# Stepwise editing of a nanobody against IscA

The starting design was a 122-residue nanobody (VHH) for which modelling found no reliable placement on its target, the Fe-S cluster assembly iron-binding protein IscA from Nocardioides. All structures and binding outcomes described here were computed, and none came from an assay.

Target sequence: MLALTDNATEIVNKLTEEVPGISALRIATEPDGESLSVSPAEAAAPDDVVLEQDGATIYVDQPASEFLSDKILDGGVDEEGNIQFALGQQA

Starting design: QVQLVESGGGVVQAGGSLRLSCAASGSTSGIGRMAWYRQAPGNVRRLVAAINTGDGATNYEDSVRGRFTISRDNAENTVSLQMNSLKPEDTAIYYCNVKKRIGSGGIYFDSWGQGTQVTVSS

Computed backbone of the complex, before any changes:
């Protein structure tokens, strides 16, 4: 199951606070099958996996959930103030 | 992260024209694609037109090809949709969308505007 660092949970919470009416992000597989899209979400899709960690809620579609099962999501803010995410392996 | 504000919607007679505009502000570096989607009552939101910010390549849904034109102003991070020869079937809420790269390995963040209503009467 995907895990989040403390940095990533802080970033998720920050992003959801910026959009009124939402409390989660959704990770979905792009049509090309190789990219991930992250979006603000009001609700999970019917077959989404729901991840809740340290107040952050993430919905993950099935293909992404399988790909991310052994991953850790890290996040940060770069020198220009832009939010960045990175994937690593769970130890 | 990115704030999007749409404008230009309204009511128009069939055969008429409208121009939608969407201004992106906030953390706009890294935007790789800008697009317009629409959602008619009882339907899912569907792509209308997209423009790649790097090479300017455009993509259109078949039903609007030749009638709608997407264009972009790099200096203002504004995307526009010129809609000509409008039909009642084009009635929908039109949403601005941007994809911003937020990590290595193909991770993107989708930002959406609040939508602008376009109504085409016969």
């Amino acid at each position: 199951m995907l895990a989040l660092t403390d940095n990533a949970t802080e970033i998720v919470n920050k992003l959801t606070e910026e959009v009124p009416g939402i409390s989660a992000l959704r990770i979905a597989t792009e049509p090309d099958g190789e990219s991930l899209s992250v979006s603000p979400a009001e609700a999970a899709a019917p077959d989404d996996v729901v991840l809740e960690q340290d107040g952050a809620t993430i919905y993950v579609d099935q293909p992404a959930s399988e790909f991310l099962s052994d991953k850790i999501l890290d996040g940060g803010v770069d020198e220009e103030g832009n939010i960045q995410f990175a994937l690593g392996q769970q130890a | 992260q990115v704030q999007l504000v749409e404008s230009g919607g309204g009511v128009v007679q069939a055969g008429g024209s409208l121009r939608l505009s969407c201004a992106a502000s906030g953390s706009t570096s890294g935007i790789g694609r800008m697009a317009w989607y629409r959602q008619a009552p009882g339907n899912v939101r569907r792509l209308v037109a997209a423009i790649n910010t790097g090479d300017g390549a455009t993509n259109y849904e078949d039903s609007v090809r030749g009638r709608f034109t997407i264009s972009r102003d790099n200096a203002e991070n504004t995307v526009s949709l010129q809609m000509n020869s409008l039909k009642p079937e084009d009635t929908a809420i039109y949403y601005c969308n941007v994809k911003k790269r937020i990590g290595s390995g193909g991770i993107y963040f989708d930002s959406w505007g609040q939508g602008t209503q376009v109504t085409v009467s016969s």

Residues are numbered sequentially along each chain, without an antibody numbering scheme. Each step edited the binder and was compared with the parent sequence, the best design up to that point.

1. The first step made I102V and G106S in CDR3, where the original residues had no assignable contacts. Predicted recognition of the target improved, and this variant became the parent sequence. It adopted a defined pose along two target strands: V102 lay against target F85, S106 lay against target S35, and their backbones hydrogen-bonded to those of F85 and L36, respectively. The smaller valine may have fitted better, or serine may have steadied an extended loop, but the two effects were not separated.

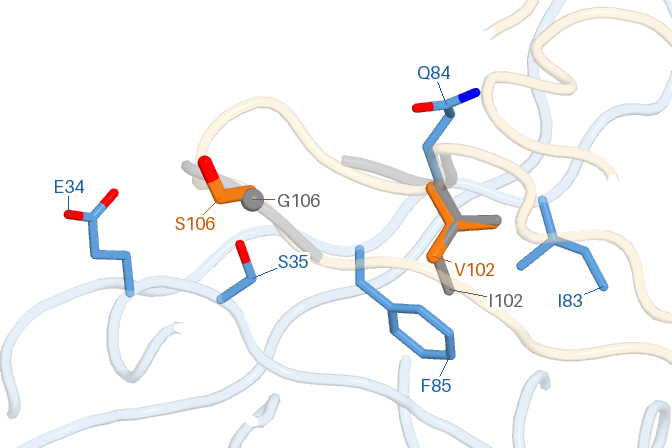
I102V and G106S near target S35 and F85, with old side chains in gray, new ones in orange and target residues in blue. Only one of the repeated predictions is pictured each time, with dashes for its possible hydrogen bonds; some don't hold up in repeat predictions, and the text doesn't count them.

2. Next came V102Q, G103W and S104Y in CDR3. V102 had rested on target F85, G103 had grazed Q84 and F85, and S104 had grazed F85. The edits hurt predicted binding severely, leaving no dependable pose. Three larger side chains may have crowded this close approach to the target strand.

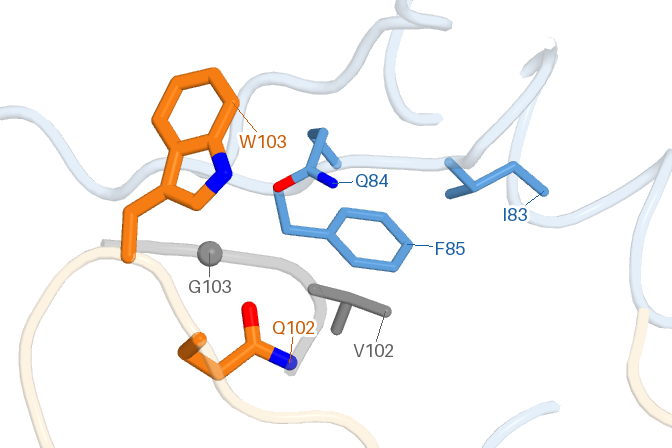
V102Q and G103W, overlaid on the parent's pose, with target I83, Q84 and F85.

3. Y108F, F109L and D110F altered the far end of CDR3. Y108 had touched target S35 and paired with the backbone of L36 and V38, while F109 had covered L15, V38 and P40. D110 had bonded to the V38 backbone, close to the like charge of target E30. The computed strength of binding shrank sharply, and the pose dissolved. Any benefit from removing that repulsion was apparently outweighed, although no single edit could be blamed.

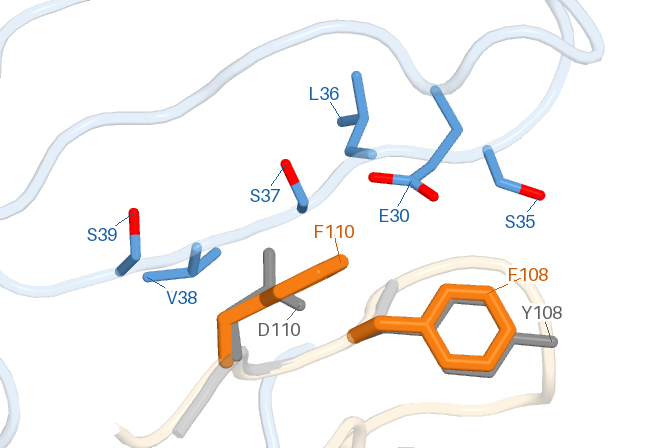
D110F and Y108F with target E30 and the stretch from S35 to S39.

4. V102T, Y108D and D110N changed the residue on target F85 and two that paired with the backbone of target V38. The modelled hold became far looser, with no settled placement. Threonine reduced nonpolar surface, and aspartate put a charge in place of a ring beside an acidic target, so either could have contributed.

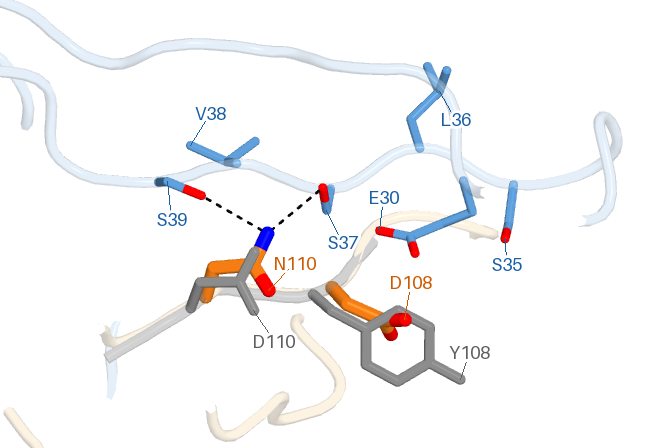
D110N and Y108D beside target E30, S35, L36 and V38.

5. This step combined S29W in CDR1 with K100R and Y108G in CDR3. S29 had brushed target E80 and N82, K100 had hydrogen-bonded to N82, and Y108 had lain along S35, L36 and V38. Predicted engagement was greatly impaired, and the binder could not be placed reliably. Glycine may have made the paired segment too flexible, or the larger residues may have fitted poorly near N82.

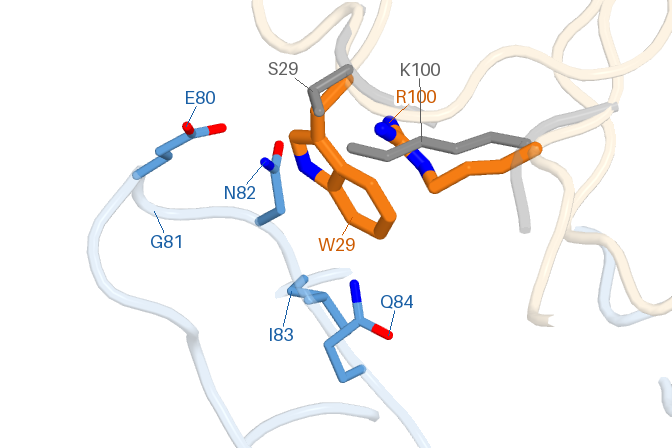
S29W and K100R, superposed on the parent's pose, with target E80 through Q84.

6. S27K replaced a CDR1 serine that only skimmed target G81 and N82. Recognition was predicted to improve, and the edit was carried forward. K27 hydrogen-bonded to the backbone of target E80 and lay against G81, while framework residue Q1 gained contact with target I83. Lysine's reach and positive charge probably suited this acidic loop.

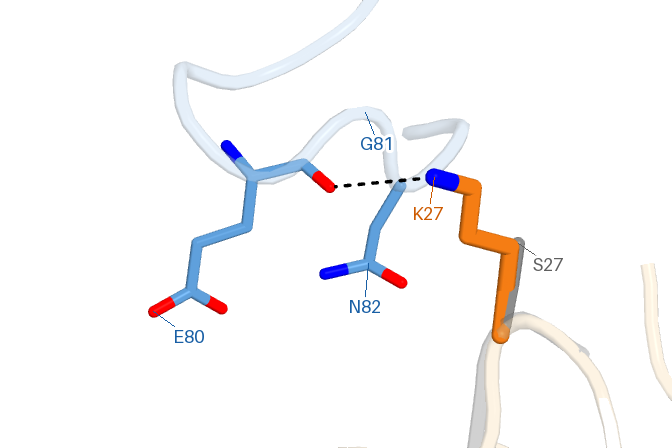
S27K with target E80, G81 and N82.

7. F109A removed the CDR3 ring that covered target L15, V38 and P40. It did heavy damage to predicted binding, and no credible pose remained. A methyl group was probably too small to fill this hydrophobic patch between helix and strand.

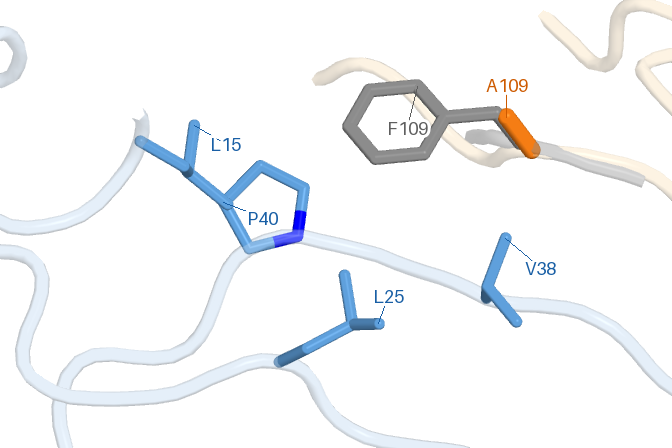
F109A with target L15, L25, V38 and P40.

8. V102T was then tried alone, at the valine that lay on target F85 and paired with its backbone. The predicted strength of binding fell. T102 touched Q84 and F85 and hydrogen-bonded to the F85 backbone, but the backbone-to-backbone bond was gone. Elsewhere, binder K27, G103 and I107 gained contacts, while Q1 lost its bond to target E18 and S106 no longer rested on S35. A hydroxyl in place of a methyl probably suited the aromatic neighbour less well.

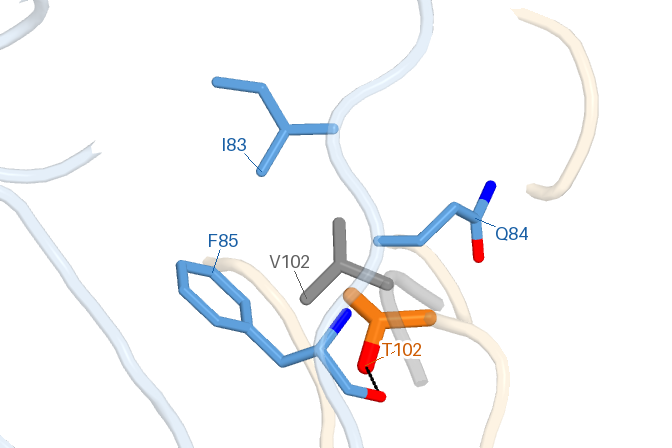
V102T with target I83, Q84 and F85.

9. K27E reversed the charge of the residue that reached target E80 and G81. The predicted hold was looser. E27 merely grazed G81, N82 and I83, and although G103 gained a bond to target Q84, Q1 lost E18 and I83, and S29 lost its bond to N82. Glutamate could not donate lysine's hydrogen bond and was probably repelled by the acidic loop.

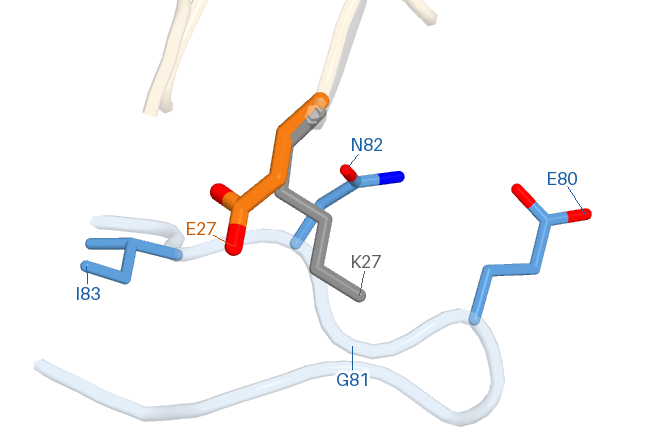
K27E with target E80 through I83.

10. K100H and S104G changed a hydrogen-bonding partner of target N82 and a residue in slight contact with F85. Modelled engagement was badly impaired, without a consistent pose. Histidine may have fallen short of N82, or glycine may have loosened the CDR3 turn.

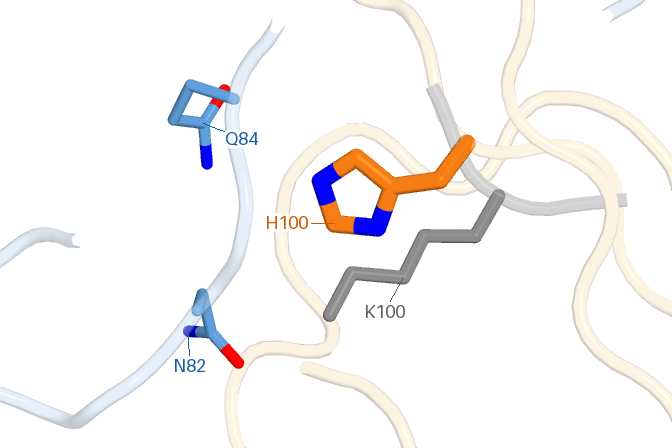
K100H with target N82 and Q84.

11. V102I and I107V added a carbon at the residue on target F85 and removed one from the residue on target L87. Predicted recognition was far poorer than in the parent sequence, and the placement became uncertain. Since both edits kept branched hydrophobic side chains, the result suggested a strict size requirement at one or both positions.

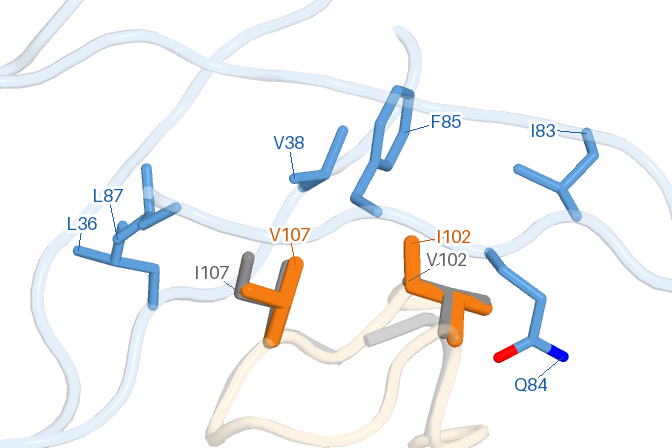
V102I and I107V with target L36, V38, F85 and L87.

12. K27N, G103L and F109Y were introduced together. K27 had met target E80 and G81, G103 had skirted Q84 and F85, and F109 had occupied the patch at L15, V38 and P40. Predicted binding suffered greatly, and no firm pose emerged. Lost reach at 27, added bulk at 103 and a hydroxyl in the hydrophobic patch were all plausible causes.

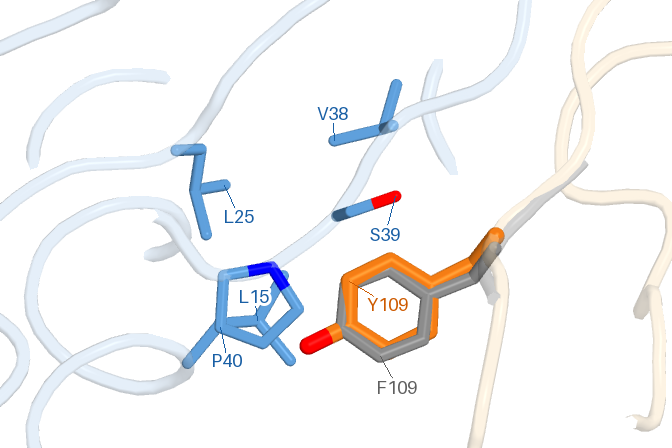
F109Y with target L15, L25, V38 and P40.

13. I107K and D110N replaced the isoleucine on target L87 and the aspartate that paired with V38 near E30. The expected strength of binding dropped steeply, with no trustworthy pose. A charged lysine probably suited leucine poorly, although the neutralized aspartate may also have mattered.

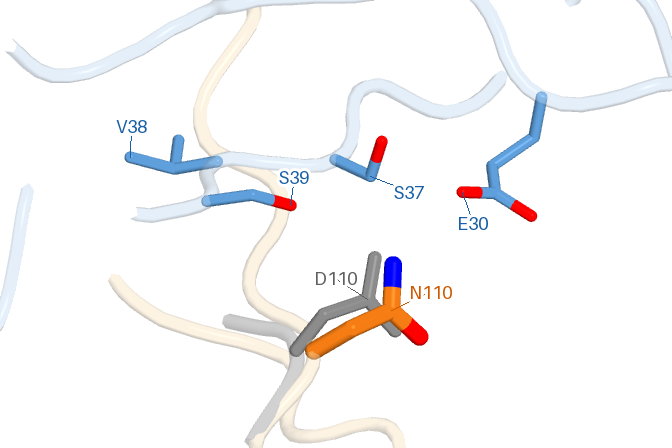
D110N, laid onto the parent's pose, with target E30, S37, V38 and S39.

14. V102L and I107L put leucine at the residues facing target F85 and L87. The computed hold was much looser, and the pose was lost. Valine and isoleucine branch next to the backbone and favor extended strands, so leucine may have offered the wrong shape despite being hydrophobic.

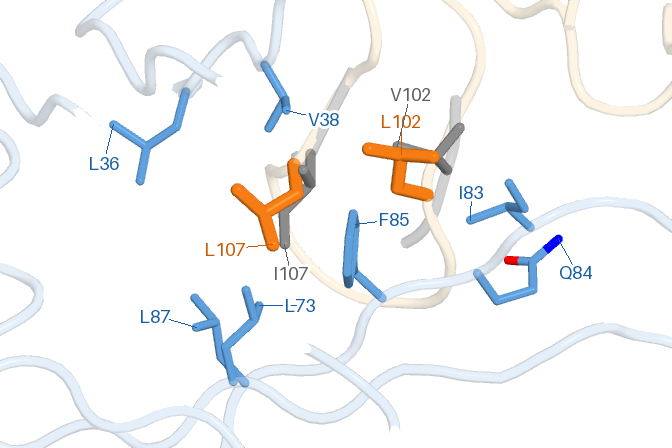
V102L and I107L with target L36, V38, F85 and L87.

15. F109L was tested alone, at the ring covering target L15, V38 and P40. Predicted engagement was enhanced, and the edit joined the parent sequence. L109 kept L15 and V38 but gave up P40. Leucine probably fitted more comfortably than phenylalanine while supplying the bulk that alanine lacked. The loss in step 3 therefore seemed to stem from the accompanying edits or their combination.

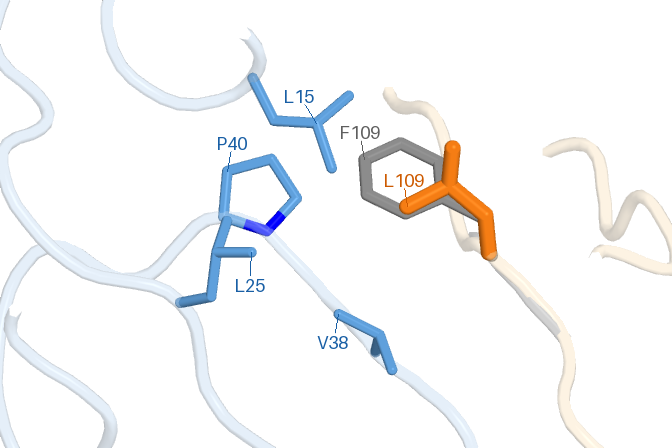
F109L with target L15, L25, V38 and P40.

16. Y108N replaced the tyrosine that lay on target S35 and paired with the backbone of L36 and V38. Predicted recognition was far poorer, and the binder had no clear placement. Although those hydrogen bonds used the backbone, the side chain evidently mattered, perhaps through tyrosine's packing surface and preference for strands.

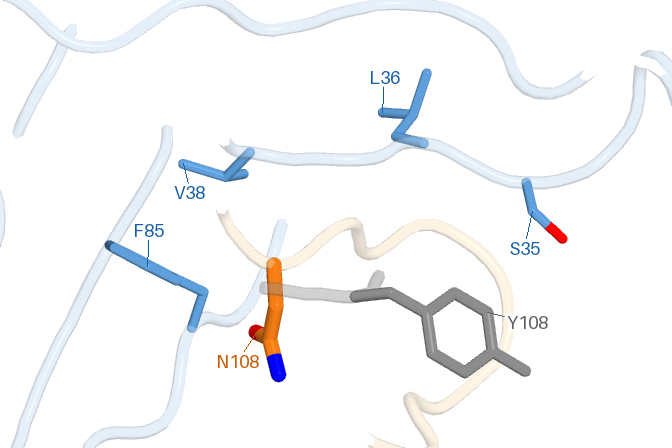
Y108N, overlaid on the parent's pose, with target S35, L36, V38 and F85.

17. I107A shortened the side chain resting on target L87. This hurt predicted binding severely and left the pose unresolved. The isolated edit supported the inference that position 107 needed substantial hydrophobic bulk.

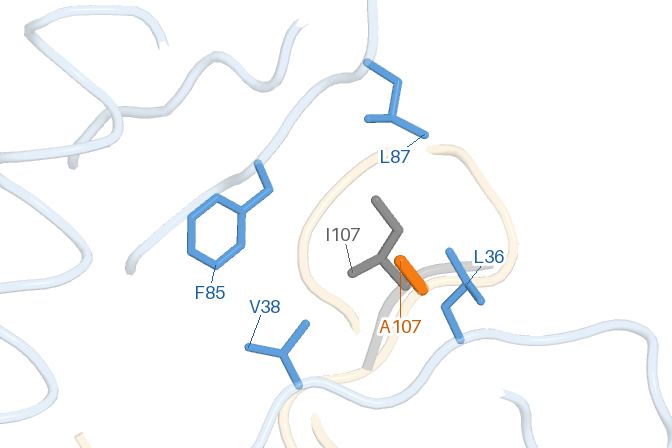
I107A with target L36, V38, F85 and L87.

18. K27S restored the original serine in place of the lysine contacting target E80 and G81. The modelled strength of binding shrank greatly. A pose remained, but S27 only brushed target N82, probably being too short to reach E80. The lost contacts explained the direction of the change, though not clearly its size.

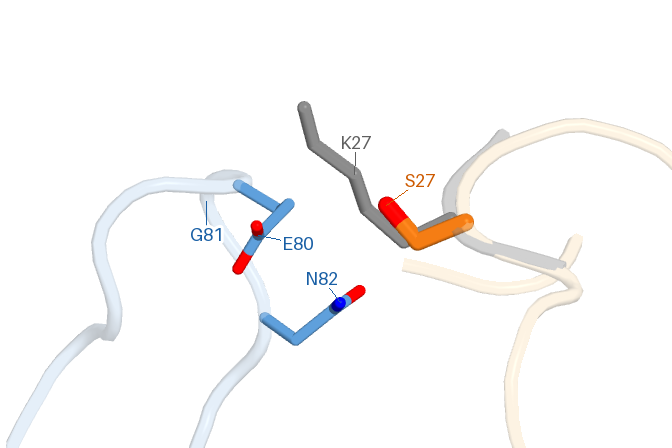
K27S with target E80, G81 and N82.

19. G30N and G32A in CDR1 and G105D in CDR3 replaced three glycines with no persistent target contact. The predicted hold became tighter, and all three edits were kept. The new residues made no lasting contact either, so contacts did not explain the gain. Replacing glycines may have restrained the loops in a useful shape, but no edit was tested alone.

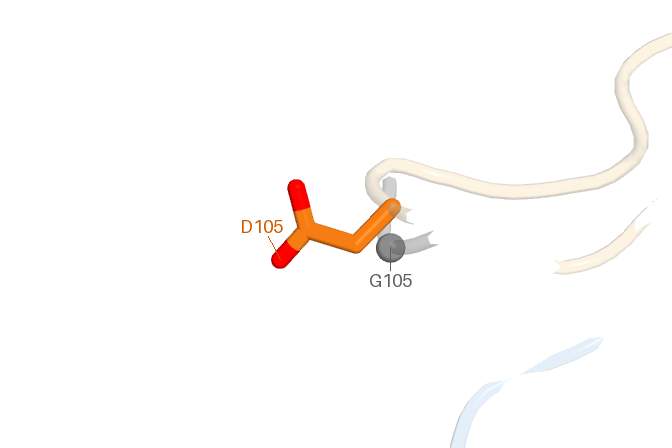
G105D, with no target residue close enough to be drawn.

The best design overall came from step 19 and carried S27K, G30N, G32A, I102V, G105D, G106S and F109L. It had a confidently modelled interface and was predicted to bind far better than the starting design.

Final design: QVQLVESGGGVVQAGGSLRLSCAASGKTSNIARMAWYRQAPGNVRRLVAAINTGDGATNYEDSVRGRFTISRDNAENTVSLQMNSLKPEDTAIYYCNVKKRVGSDSIYLDSWGQGTQVTVSS

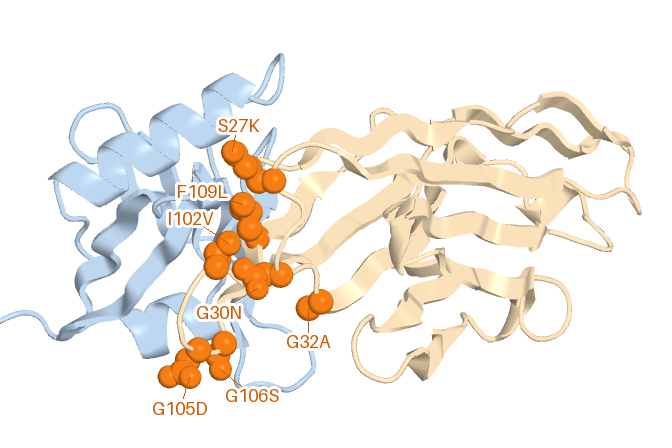
The whole final complex, with the target in pale blue, the binder in pale orange and side chains that differ from the start as orange spheres.

Taken together, the predictions favored a CDR3 that paired with two target strands. Binder S106, Y108 and D110 bonded to the backbone of target L36 and V38, while V102 and G103 engaged F85 and Q84. The preferred side chains were valine at 102 against F85, isoleucine at 107 against L87, tyrosine at 108 against S35, and leucine at 109 against L15 and V38.

Around this core, the predictions favored a long, positive side chain at binder position 27, reaching target E80. In the final model, binder S29 and K100 hydrogen-bonded to target N82, K99 formed a salt bridge with E30, and Q1 met E18 and I83. D110 bonded to target S39 and remained despite its nearness to E30, although its replacements were never tested alone.

The predictions disfavored alanine at 107 or 109, threonine at 102, asparagine at 108, and a short or acidic residue at 27. Combined edits also cautioned, less conclusively, against bulk at 103 and against even conservative hydrophobic exchanges at 102 and 107.